# Fitting an antibody to ribosomal protein bS20

How can an antibody recognize a helical surface where charged and greasy side chains lie close together? Covering nonpolar groups releases water, but covering a charge is costly unless a partner is supplied. The small ribosomal subunit protein bS20 from Planctomycetota poses this problem for an antibody Fv.

Target sequence: MPNSKSAEKRVRQNKKQNAVNNHRKRLIKEGTRQFMNAVLEGDVVKAELQLRSATAILDRVAGKRTIHPNTAARRKSLLARKLNALRSPTANVVVTKPGKSKAKASKTA

Starting heavy and light variable domains: VH: QVQLQQPGAELVKPGASVRLSCKASGYTSDSNAMYWVRQRPGQGLQSIGGISLKTLKINFNERFKTKATLTVDKSSSIAYLQLNSLTSEDSAVYYCTRLEVLKKLKIKEYWGQGTLVTVSA VL: DIQMTQTTSSLSASLGDRVTISCRASQDIMEILNWYQQKPDGTVKLLIYYADNLASGVSSRFSGSGSGTDYSLTIKNLEQEDIATYFCQQLFSLPRTFGGGTKLEIK

Here is the predicted structure of the unmutated complex.
Amino acid sequence: MPNSKSAEKRVRQNKKQNAVNNHRKRLIKEGTRQFMNAVLEGDVVKAELQLRSATAILDRVAGKRTIHPNTAARRKSLLARKLNALRSPTANVVVTKPGKSKAKASKTA
Amino acid sequence: QVQLQQPGAELVKPGASVRLSCKASGYTSDSNAMYWVRQRPGQGLQSIGGISLKTLKINFNERFKTKATLTVDKSSSIAYLQLNSLTSEDSAVYYCTRLEVLKKLKIKEYWGQGTLVTVSA
Amino acid sequence: DIQMTQTTSSLSASLGDRVTISCRASQDIMEILNWYQQKPDGTVKLLIYYADNLASGVSSRFSGSGSGTDYSLTIKNLEQEDIATYFCQQLFSLPRTFGGGTKLEIK
């Protein structure tokens, strides 16, 4: 190593940055868990609120370069798909809505 | 404290249908889901599908979408799984499970003891 | 569907041992994964939820870890009552899917 005092400074800065990065990654985990709890409860309104919060955390942490922007984009897309699935009727459900038939399908709004 | 009560066994003929029940006791919330799981002899656990107790929306594993029907009677706290057009491939233990989301990001999940379905001529 | 793989189907260990059971998801499941114990009589119990949270009433001899696609369950100080089959399950996407299970035997 050409300069041991420079190397020591870099080690200390890396330890500080690692602690910050780990905190940011924990925020992502908590936001994801809060959103998934709302999805597991079937609560669309709460899930929408929690998706906005989880998305904001992912964007903020990616802007700080704790995670790659492509990772944030992929995770946001995955979470958005969960919300869309929660809101939409399930087309592959064997138990159909009461009263739904081929003749009654024209009544669905 | 939630307990899930299932009948121990059902014997059915090929081509028939069977309706399996799962009665919840000690339950006071409808914010969670009831799920059904199949375990064939000597094999692992396989999800069939579930029903949200809040929205009454149903999700199925694609391979069961024509085999199974899920319903719930909220007034009696009973969930039902109906299996249609039974064959020997449907002989298995069928578990019901209930997931509860609690405060502070905690989860509880309760399992019934399972119903052994035997499809025999 | 998300595939959950437990490559070890059967594991033999001695009392007091430490064992680790692995589970791999076919895609990132963001640590939304549970571990279950199925006793020989068919009784199923939740051990770990969200990858690393110990369920209520479960011995601290059990622990979970992992992220992304790779997860593990660790059992330390193996006891006779730990004879069971252990399943991972992802809850990130519907349908919820299980791993194939790892049967633990005490020699």

Every structure and binding outcome here is predicted by computer, with nothing measured. Antibody residues are marked heavy or light and numbered sequentially along each chain; unmarked residues belong to the target. Each variant is compared with the parent sequence, the best design up to that point.

## 1. Heavy Ser52Ile and heavy Ile107Leu

Heavy Ser52 grazes Glu41, and heavy Ile107 grazes Asn37. What happens when they become isoleucine and leucine?

Prediction: The variant scores above the starting design and becomes the parent sequence. The pose shifts, with heavy Ile52 brushing Val39 through Gly42 and heavy Leu107 brushing Asn37 and Leu40. Extra nonpolar cover around Leu40 may help, though both contacts are faint.

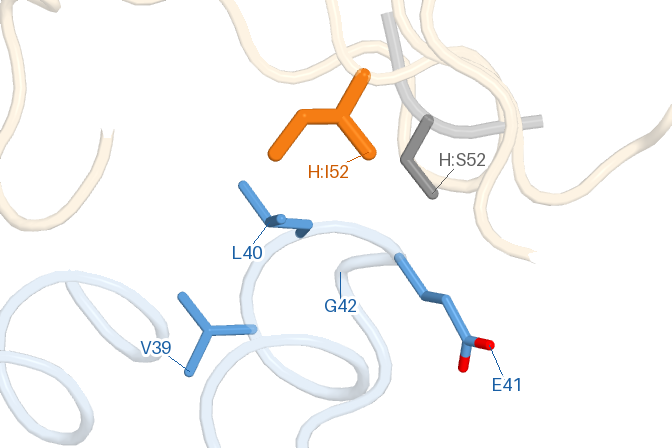
Heavy Ser52Ile beside Val39 through Gly42, with the old side chain gray, the new one orange and target residues blue. These views use one predicted model apiece and draw its polar contacts as dashes; a bond that most other predictions lack is treated as absent in the text.

## 2. Heavy Lys54Arg and heavy Lys57Arg

Heavy Lys54 forms a salt bridge with Asp43, while heavy Lys57 hydrogen-bonds to the Leu86 backbone. How do two arginines compare?

Prediction: They score level with the parent sequence, which stays. Heavy Arg54 keeps the bridge, and heavy Arg57 bonds to the backbone of Ala85, Leu86 and Ser88. Lysine apparently does these jobs adequately.

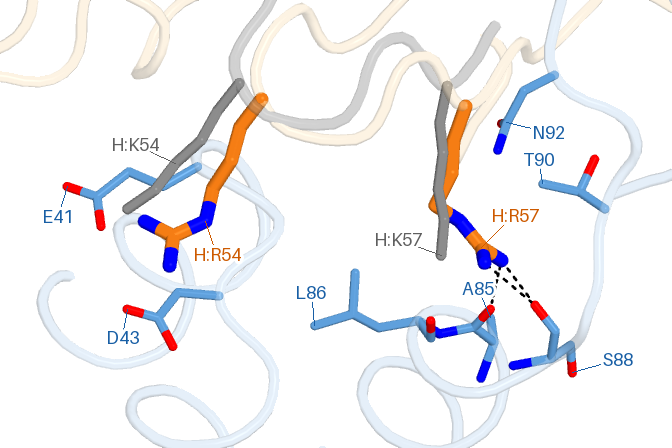
Heavy Lys54Arg and Lys57Arg with Asp43, Ala85, Leu86 and Ser88.

## 3. Heavy Lys54Gln and heavy Val101Lys

Heavy Lys54 pairs with Asp43, and heavy Val101 rests against Asn37, Leu40 and Glu41. What follows from moving the positive charge between these positions?

Prediction: This variant scores below the parent sequence and is dropped. In a shifted pose, heavy Gln54 lacks the Asp43 bridge. Heavy Lys101 pairs with Glu41 but leaves Leu40 and approaches Lys46, so lost packing and repulsion may outweigh the new bridge.

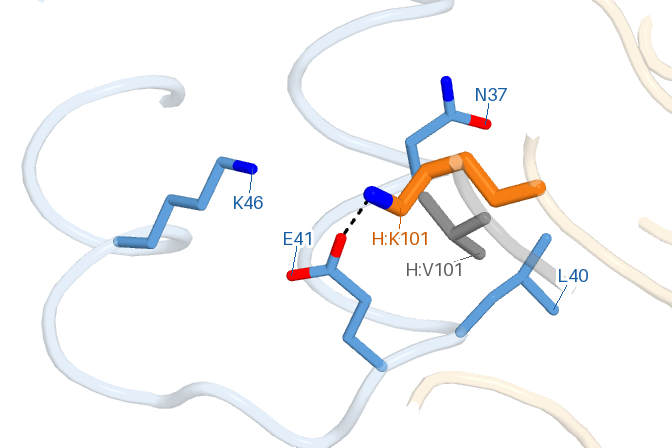
Heavy Val101Lys among Asn37, Leu40, Glu41 and Lys46.

## 4. Light Asp28Gly and light Asn53Ile

Light Asp28 bridges Arg74 and Arg75 and touches Leu78; light Asn53 skims Arg33. How do glycine and isoleucine fare?

Prediction: The score holds about even, and the parent sequence remains. The pose moves, light Gly28 has no steady contact, and light Ile53 lies against Arg33. Either the bridges add little or the new packing offsets their loss.

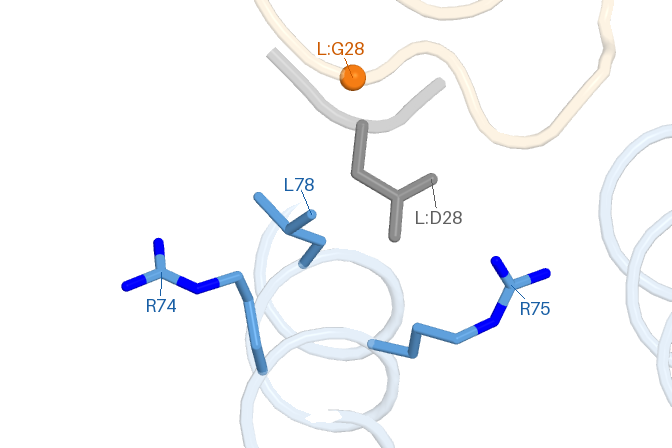
Light Asp28Gly near Arg74, Arg75 and Leu78.

## 5. Heavy Lys54Arg and light Met30Ile

Heavy Lys54 pairs with Asp43, and light Met30 nestles against Thr32, Arg75 and Leu79. What do arginine and a branched side chain change?

Prediction: The result is roughly a tie, so neither edit is kept. The pose shifts, heavy Arg54 touches Asp43 without bridging, and light Asp28 loses its Arg75 bridge. Light Ile30 keeps all of methionine's partners, suggesting that either nonpolar shape fits.

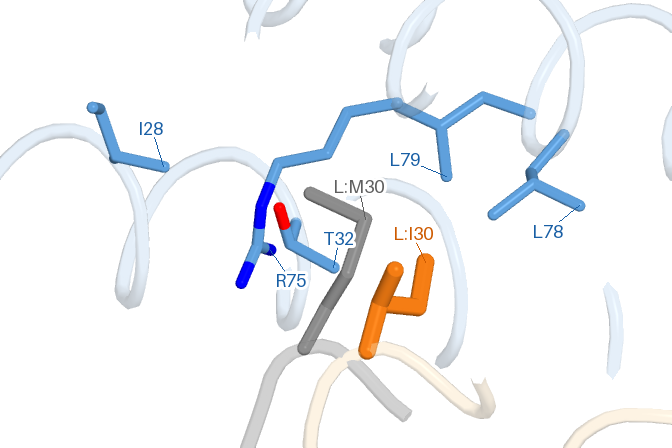
Light Met30Ile against Thr32, Arg75 and Leu79.

## 6. Heavy Leu99Lys and heavy Val101Ala

Both old residues lean on Leu40, with heavy Val101 also meeting Asn37 and Glu41. What is the effect of charging one and shortening the other?

Prediction: Together they score below the parent sequence and are discarded. After a shift, heavy Lys99 only grazes Leu40 and heavy Ala101 retains just Asn37. Uncovering the greasy Leu40 is the likely cost.

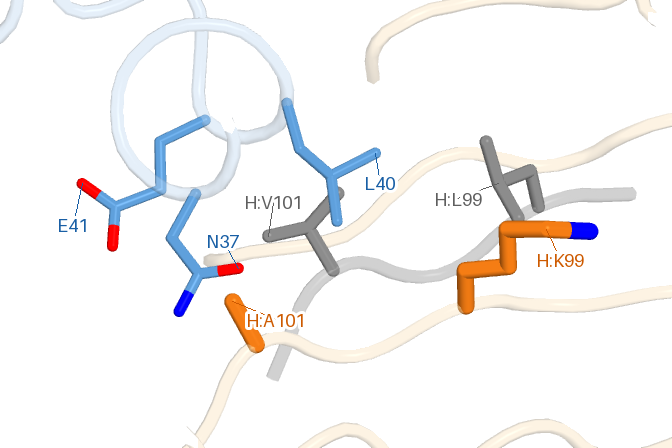
Heavy Leu99Lys and Val101Ala with Asn37, Leu40 and Glu41.

## 7. Light Tyr50Lys and light Asp52Tyr

Light Tyr50 lies against Arg33, with a backbone hydrogen bond to it and another bond to Asn37. Light Asp52 bridges Lys29 and Arg33. How does the site respond to lysine and tyrosine?

Prediction: The variant scores far below the parent sequence and is set aside. No reliable pose emerges, so the new contacts are unknown. Removing an acid and adding a base beside two positive residues plausibly causes repulsion.

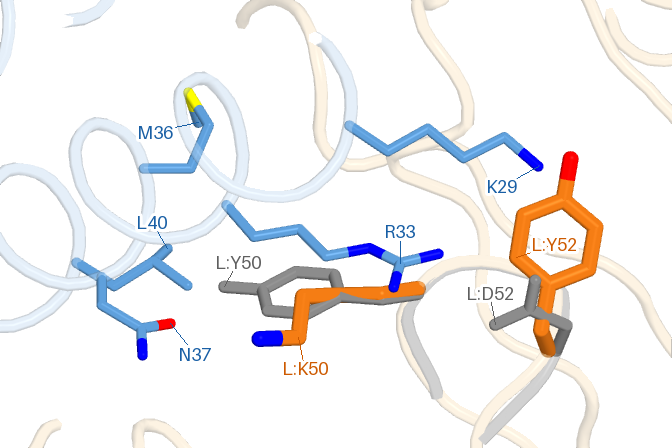
Light Tyr50Lys and Asp52Tyr laid onto the parent sequence's pose, near Lys29, Arg33 and Asn37.

## 8. Heavy Leu102Gly and light Ser93Asp

Heavy Leu102 brushes Asn37, and light Ser93 hydrogen-bonds to Lys82. What comes of trimming the first and making the second acidic?

Prediction: The two sequences score alike, and the parent stays. The pose shifts, light Asp93 bridges Lys82, heavy Gly102 loses contact, and heavy Thr71 meets Pro98. Gains and losses may cancel.

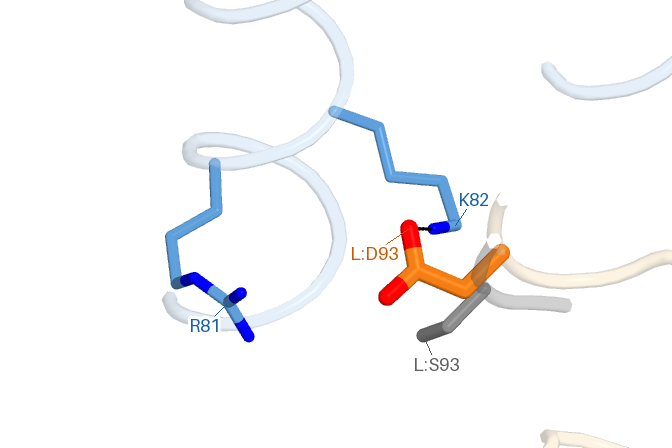
Light Ser93Asp beside Arg81 and Lys82.

## 9. Heavy Ile52Met and heavy Lys54Asn

Heavy Ile52 skims Val39 through Gly42, and heavy Lys54 bridges Asp43. How do methionine and a neutral amide compare?

Prediction: There is little change in score, and neither is adopted. Heavy Met52 settles on Leu40, heavy Asn54 bonds to the Glu41 backbone, and heavy Asp73 meets Lys97. The Asp43 bridge seems replaceable.

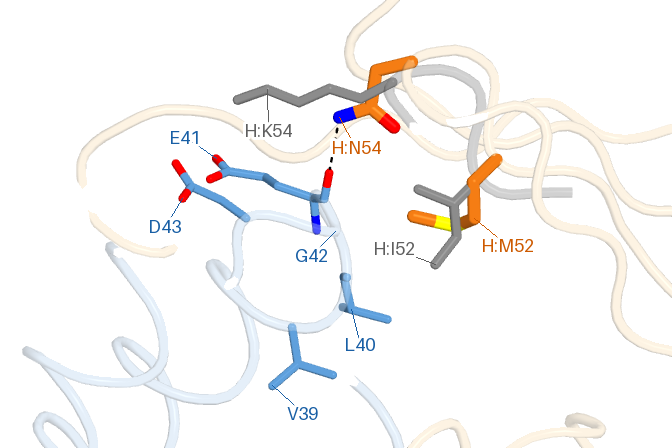
Heavy Ile52Met and Lys54Asn along Val39 through Asp43.

## 10. Light Ile32Leu and light Asp52Thr

Light Ile32 sits on Met36, while light Asp52 pairs with Lys29 and Arg33. What results from an isomer swap and an uncharged threonine?

Prediction: The pair scores far below the parent sequence and goes no further. Light Leu32 still meets Met36, but the pose moves and light Phe92 leaves that residue. Light Thr52 merely brushes Arg33. As in variant 7, the lost acid is a likely cause, though it is never removed alone.

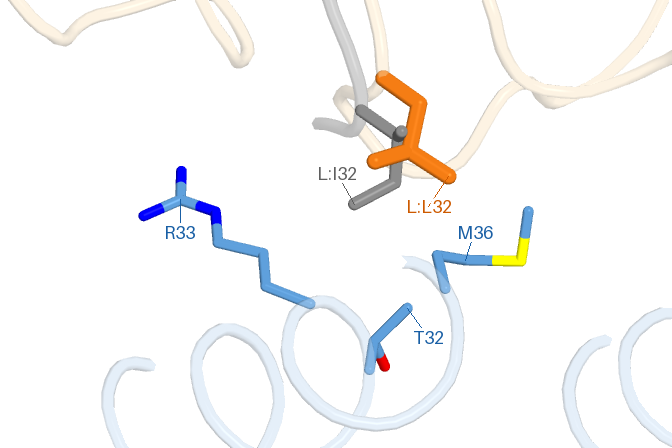
Light Ile32Leu near Thr32, Arg33 and Met36.

## 11. Heavy Asn32Thr and light Glu31Gly

Heavy Asn32 has no steady partner, whereas light Glu31 bridges Arg75. Where do threonine and glycine take the design?

Prediction: This variant scores above the parent sequence and replaces it. In a shifted pose, heavy Thr32 meets Leu40 and Glu41, heavy Ser31 leaves Glu41, and light Gly31 has no steady contact. The new packing may help, or glycine may let its loop settle; the two effects cannot be separated.

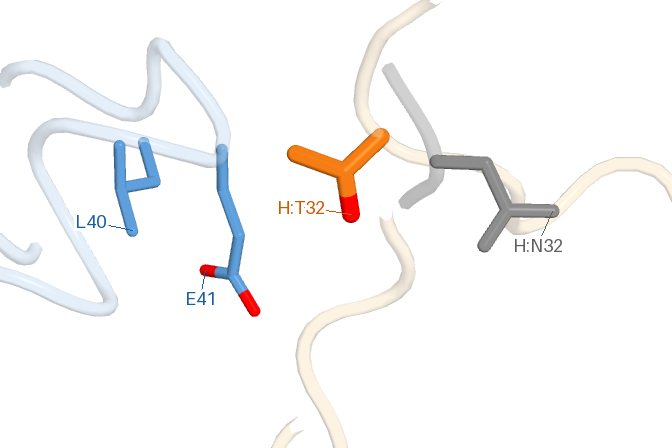
Heavy Asn32Thr beside Leu40 and Glu41.

## 12. Heavy Lys54Arg and heavy Glu109Phe

Heavy Lys54 now only grazes Glu41 and Asp43, and heavy Glu109 has no stable contact. What do larger side chains do here?

Prediction: They score on a par with the parent sequence, which is retained. Heavy Arg54 rests on Asp43, while heavy Phe109 finds no partner, so its ring probably adds nothing to the interface.

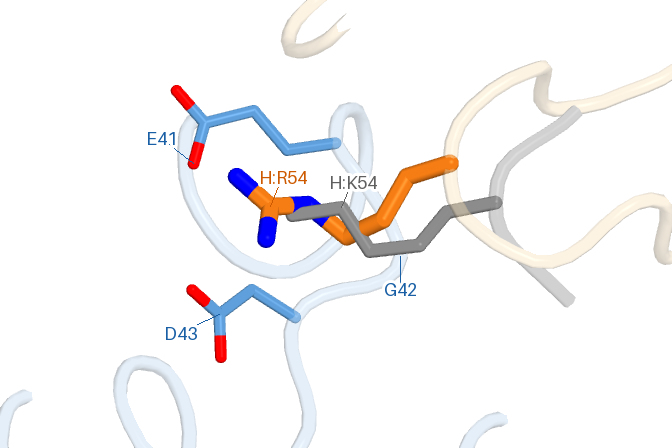
Heavy Lys54Arg near Glu41, Gly42 and Asp43.

## 13. Light Asp52Glu and light Phe92Asn

Light Asp52 bridges Lys29 and Arg33. Light Phe92 fits among Met36, Leu78, Leu79 and Lys82, with a backbone bond to Lys82. How do a longer acid and a small amide perform?

Prediction: The score falls below that of the parent sequence, and both are dropped. Light Glu52 keeps both bridges. Light Asn92 bonds to Lys82 but vacates the nonpolar patch, the likeliest cost. Light Ser93 also loses its Lys82 bond, and light Asp28 its Arg75 bridge.

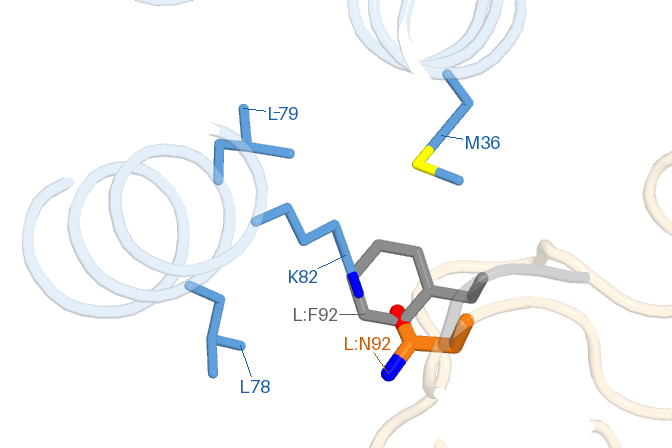
Light Phe92Asn among Met36, Leu78, Leu79 and Lys82.

## 14. Heavy Leu102Thr and heavy Leu107Asp

Both leucines lightly touch Asn37. What happens when they turn polar?

Prediction: The variant scores far below the parent sequence and is abandoned. Heavy Asp107 bridges Arg33 and heavy Thr102 loses contact. The pose shifts, taking heavy Thr32 off Leu40 and Glu41, and heavy Val101 off Glu41. Since glycine at heavy 102 was tolerated in variant 8, the new charge is the stronger suspect.

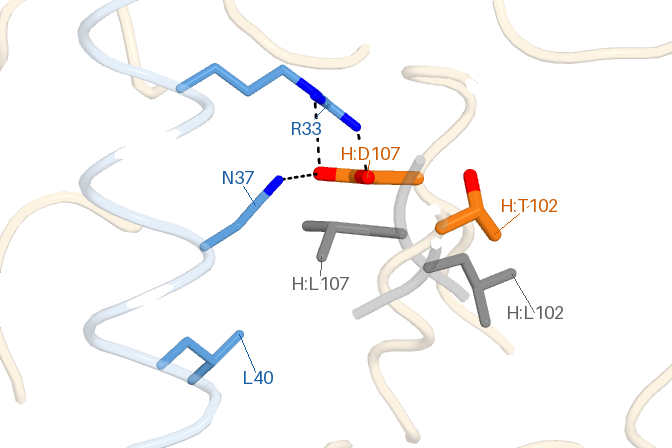
Heavy Leu102Thr and Leu107Asp with Arg33, Asn37 and Leu40.

## 15. Heavy Lys54Arg and heavy Leu99Phe

Heavy Lys54 skims Glu41 and Asp43, and heavy Leu99 presses on Leu40. How do arginine and an aromatic ring fit?

Prediction: They score below the parent sequence, which stands. Heavy Arg54 bonds to the Glu41 backbone, but heavy Phe99, Thr32 and Val101 all lose Leu40. Earlier variants tolerate this arginine, so the ring is probably a poor fit.

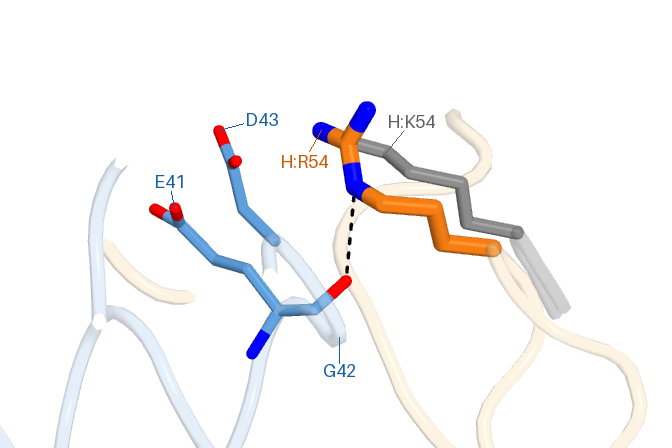
Heavy Lys54Arg alongside Glu41, Gly42 and Asp43.

## 16. Heavy Leu53Met and heavy Lys57Arg

Heavy Leu53 has no steady contact; heavy Lys57 bonds to the Leu86 and Ser88 backbones and touches Thr90. Do these conservative swaps matter?

Prediction: The score hardly moves, and the parent sequence stays. Heavy Met53 remains unpartnered, while heavy Arg57 adds a bond to Thr90, perhaps merely replacing one to water.

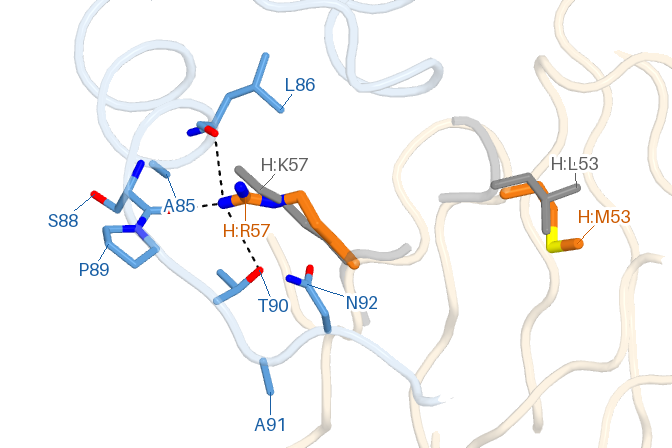
Heavy Leu53Met and Lys57Arg with Leu86, Ser88 and Thr90.

## 17. Light Leu91Ile and light Ser93Asp

Light Leu91 brushes Met36 and Leu40, and light Ser93 bonds to Lys82. What do isoleucine and aspartate bring?

Prediction: The variant scores above the parent sequence and takes its place. Light Ile91 keeps the same faint contacts, and light Asp93 bridges Lys82. Heavy Ile52 settles on Gly42, while heavy Thr32 leaves Leu40. The bridge may contribute, but it also formed in the level variant 8, so context or the isoleucine probably matters.

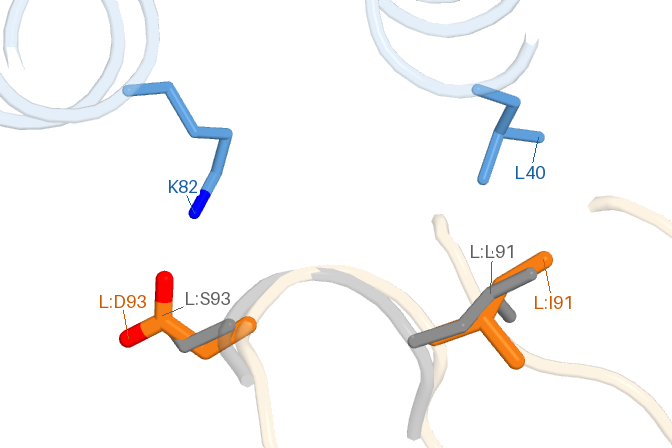
Light Leu91Ile and Ser93Asp with Leu40 and Lys82.

## 18. Heavy Thr55Ile and light Tyr50Leu

Heavy Thr55 touches Gly42, and light Tyr50 engages Arg33 and Asn37. How do two aliphatic replacements fare?

Prediction: They score below the parent sequence and are not kept. Heavy Ile55 adds Leu86, but heavy Ile52 leaves Gly42. Light Leu50 holds Arg33 yet lacks the hydrogen bond to Asn37, a plausible reason for the decline.

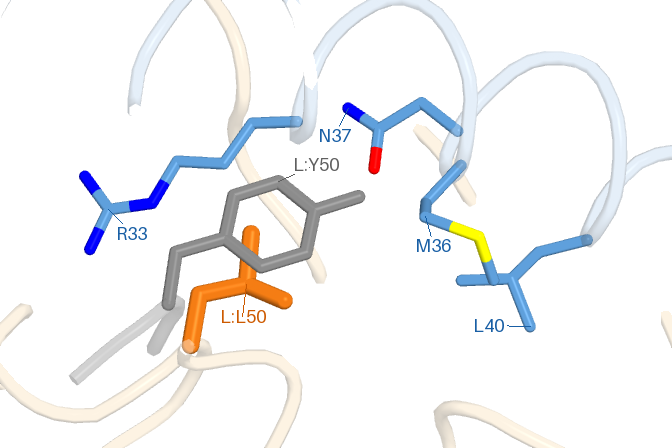
Light Tyr50Leu near Arg33, Met36, Asn37 and Leu40.

## What this target wants

Variant 17 is the best overall, scoring far above the start with a confidently predicted interface. It carries heavy Asn32Thr, Ser52Ile and Ile107Leu, and light Glu31Gly, Leu91Ile and Ser93Asp.

Final sequences: VH: QVQLQQPGAELVKPGASVRLSCKASGYTSDSTAMYWVRQRPGQGLQSIGGIILKTLKINFNERFKTKATLTVDKSSSIAYLQLNSLTSEDSAVYYCTRLEVLKKLKLKEYWGQGTLVTVSA VL: DIQMTQTTSSLSASLGDRVTISCRASQDIMGILNWYQQKPDGTVKLLIYYADNLASGVSSRFSGSGSGTDYSLTIKNLEQEDIATYFCQQIFDLPRTFGGGTKLEIK

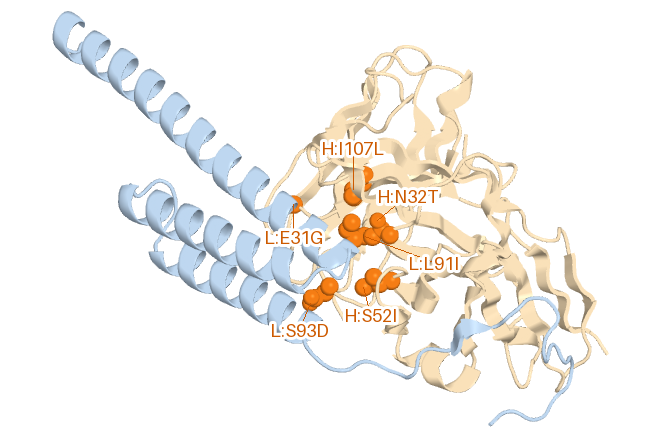
The final complex, with the target pale blue, the antibody pale orange and side chains that differ from the start as orange spheres.

The predictions favor nonpolar cover on two patches. Aliphatic side chains at heavy 99, 101 and 107 surround Leu40, with heavy Thr32 and Ile52 nearby. Light Phe92 spans Met36, Leu78 and Leu79, flanked by light Met30 and Ile32.

They also favor an acid at light 52 facing Lys29 and Arg33, beside a tyrosine at light 50 that reaches Asn37. Aspartate at light 93 suits Lys82, while heavy 54 tolerates several polar residues and heavy 57 takes lysine or arginine.

Because edits come in pairs, these preferences are inferences. The predictions argue against removing the light 52 acid, replacing either light-chain ring, crowding heavy 99, or putting charges around Leu40, even when a new salt bridge forms.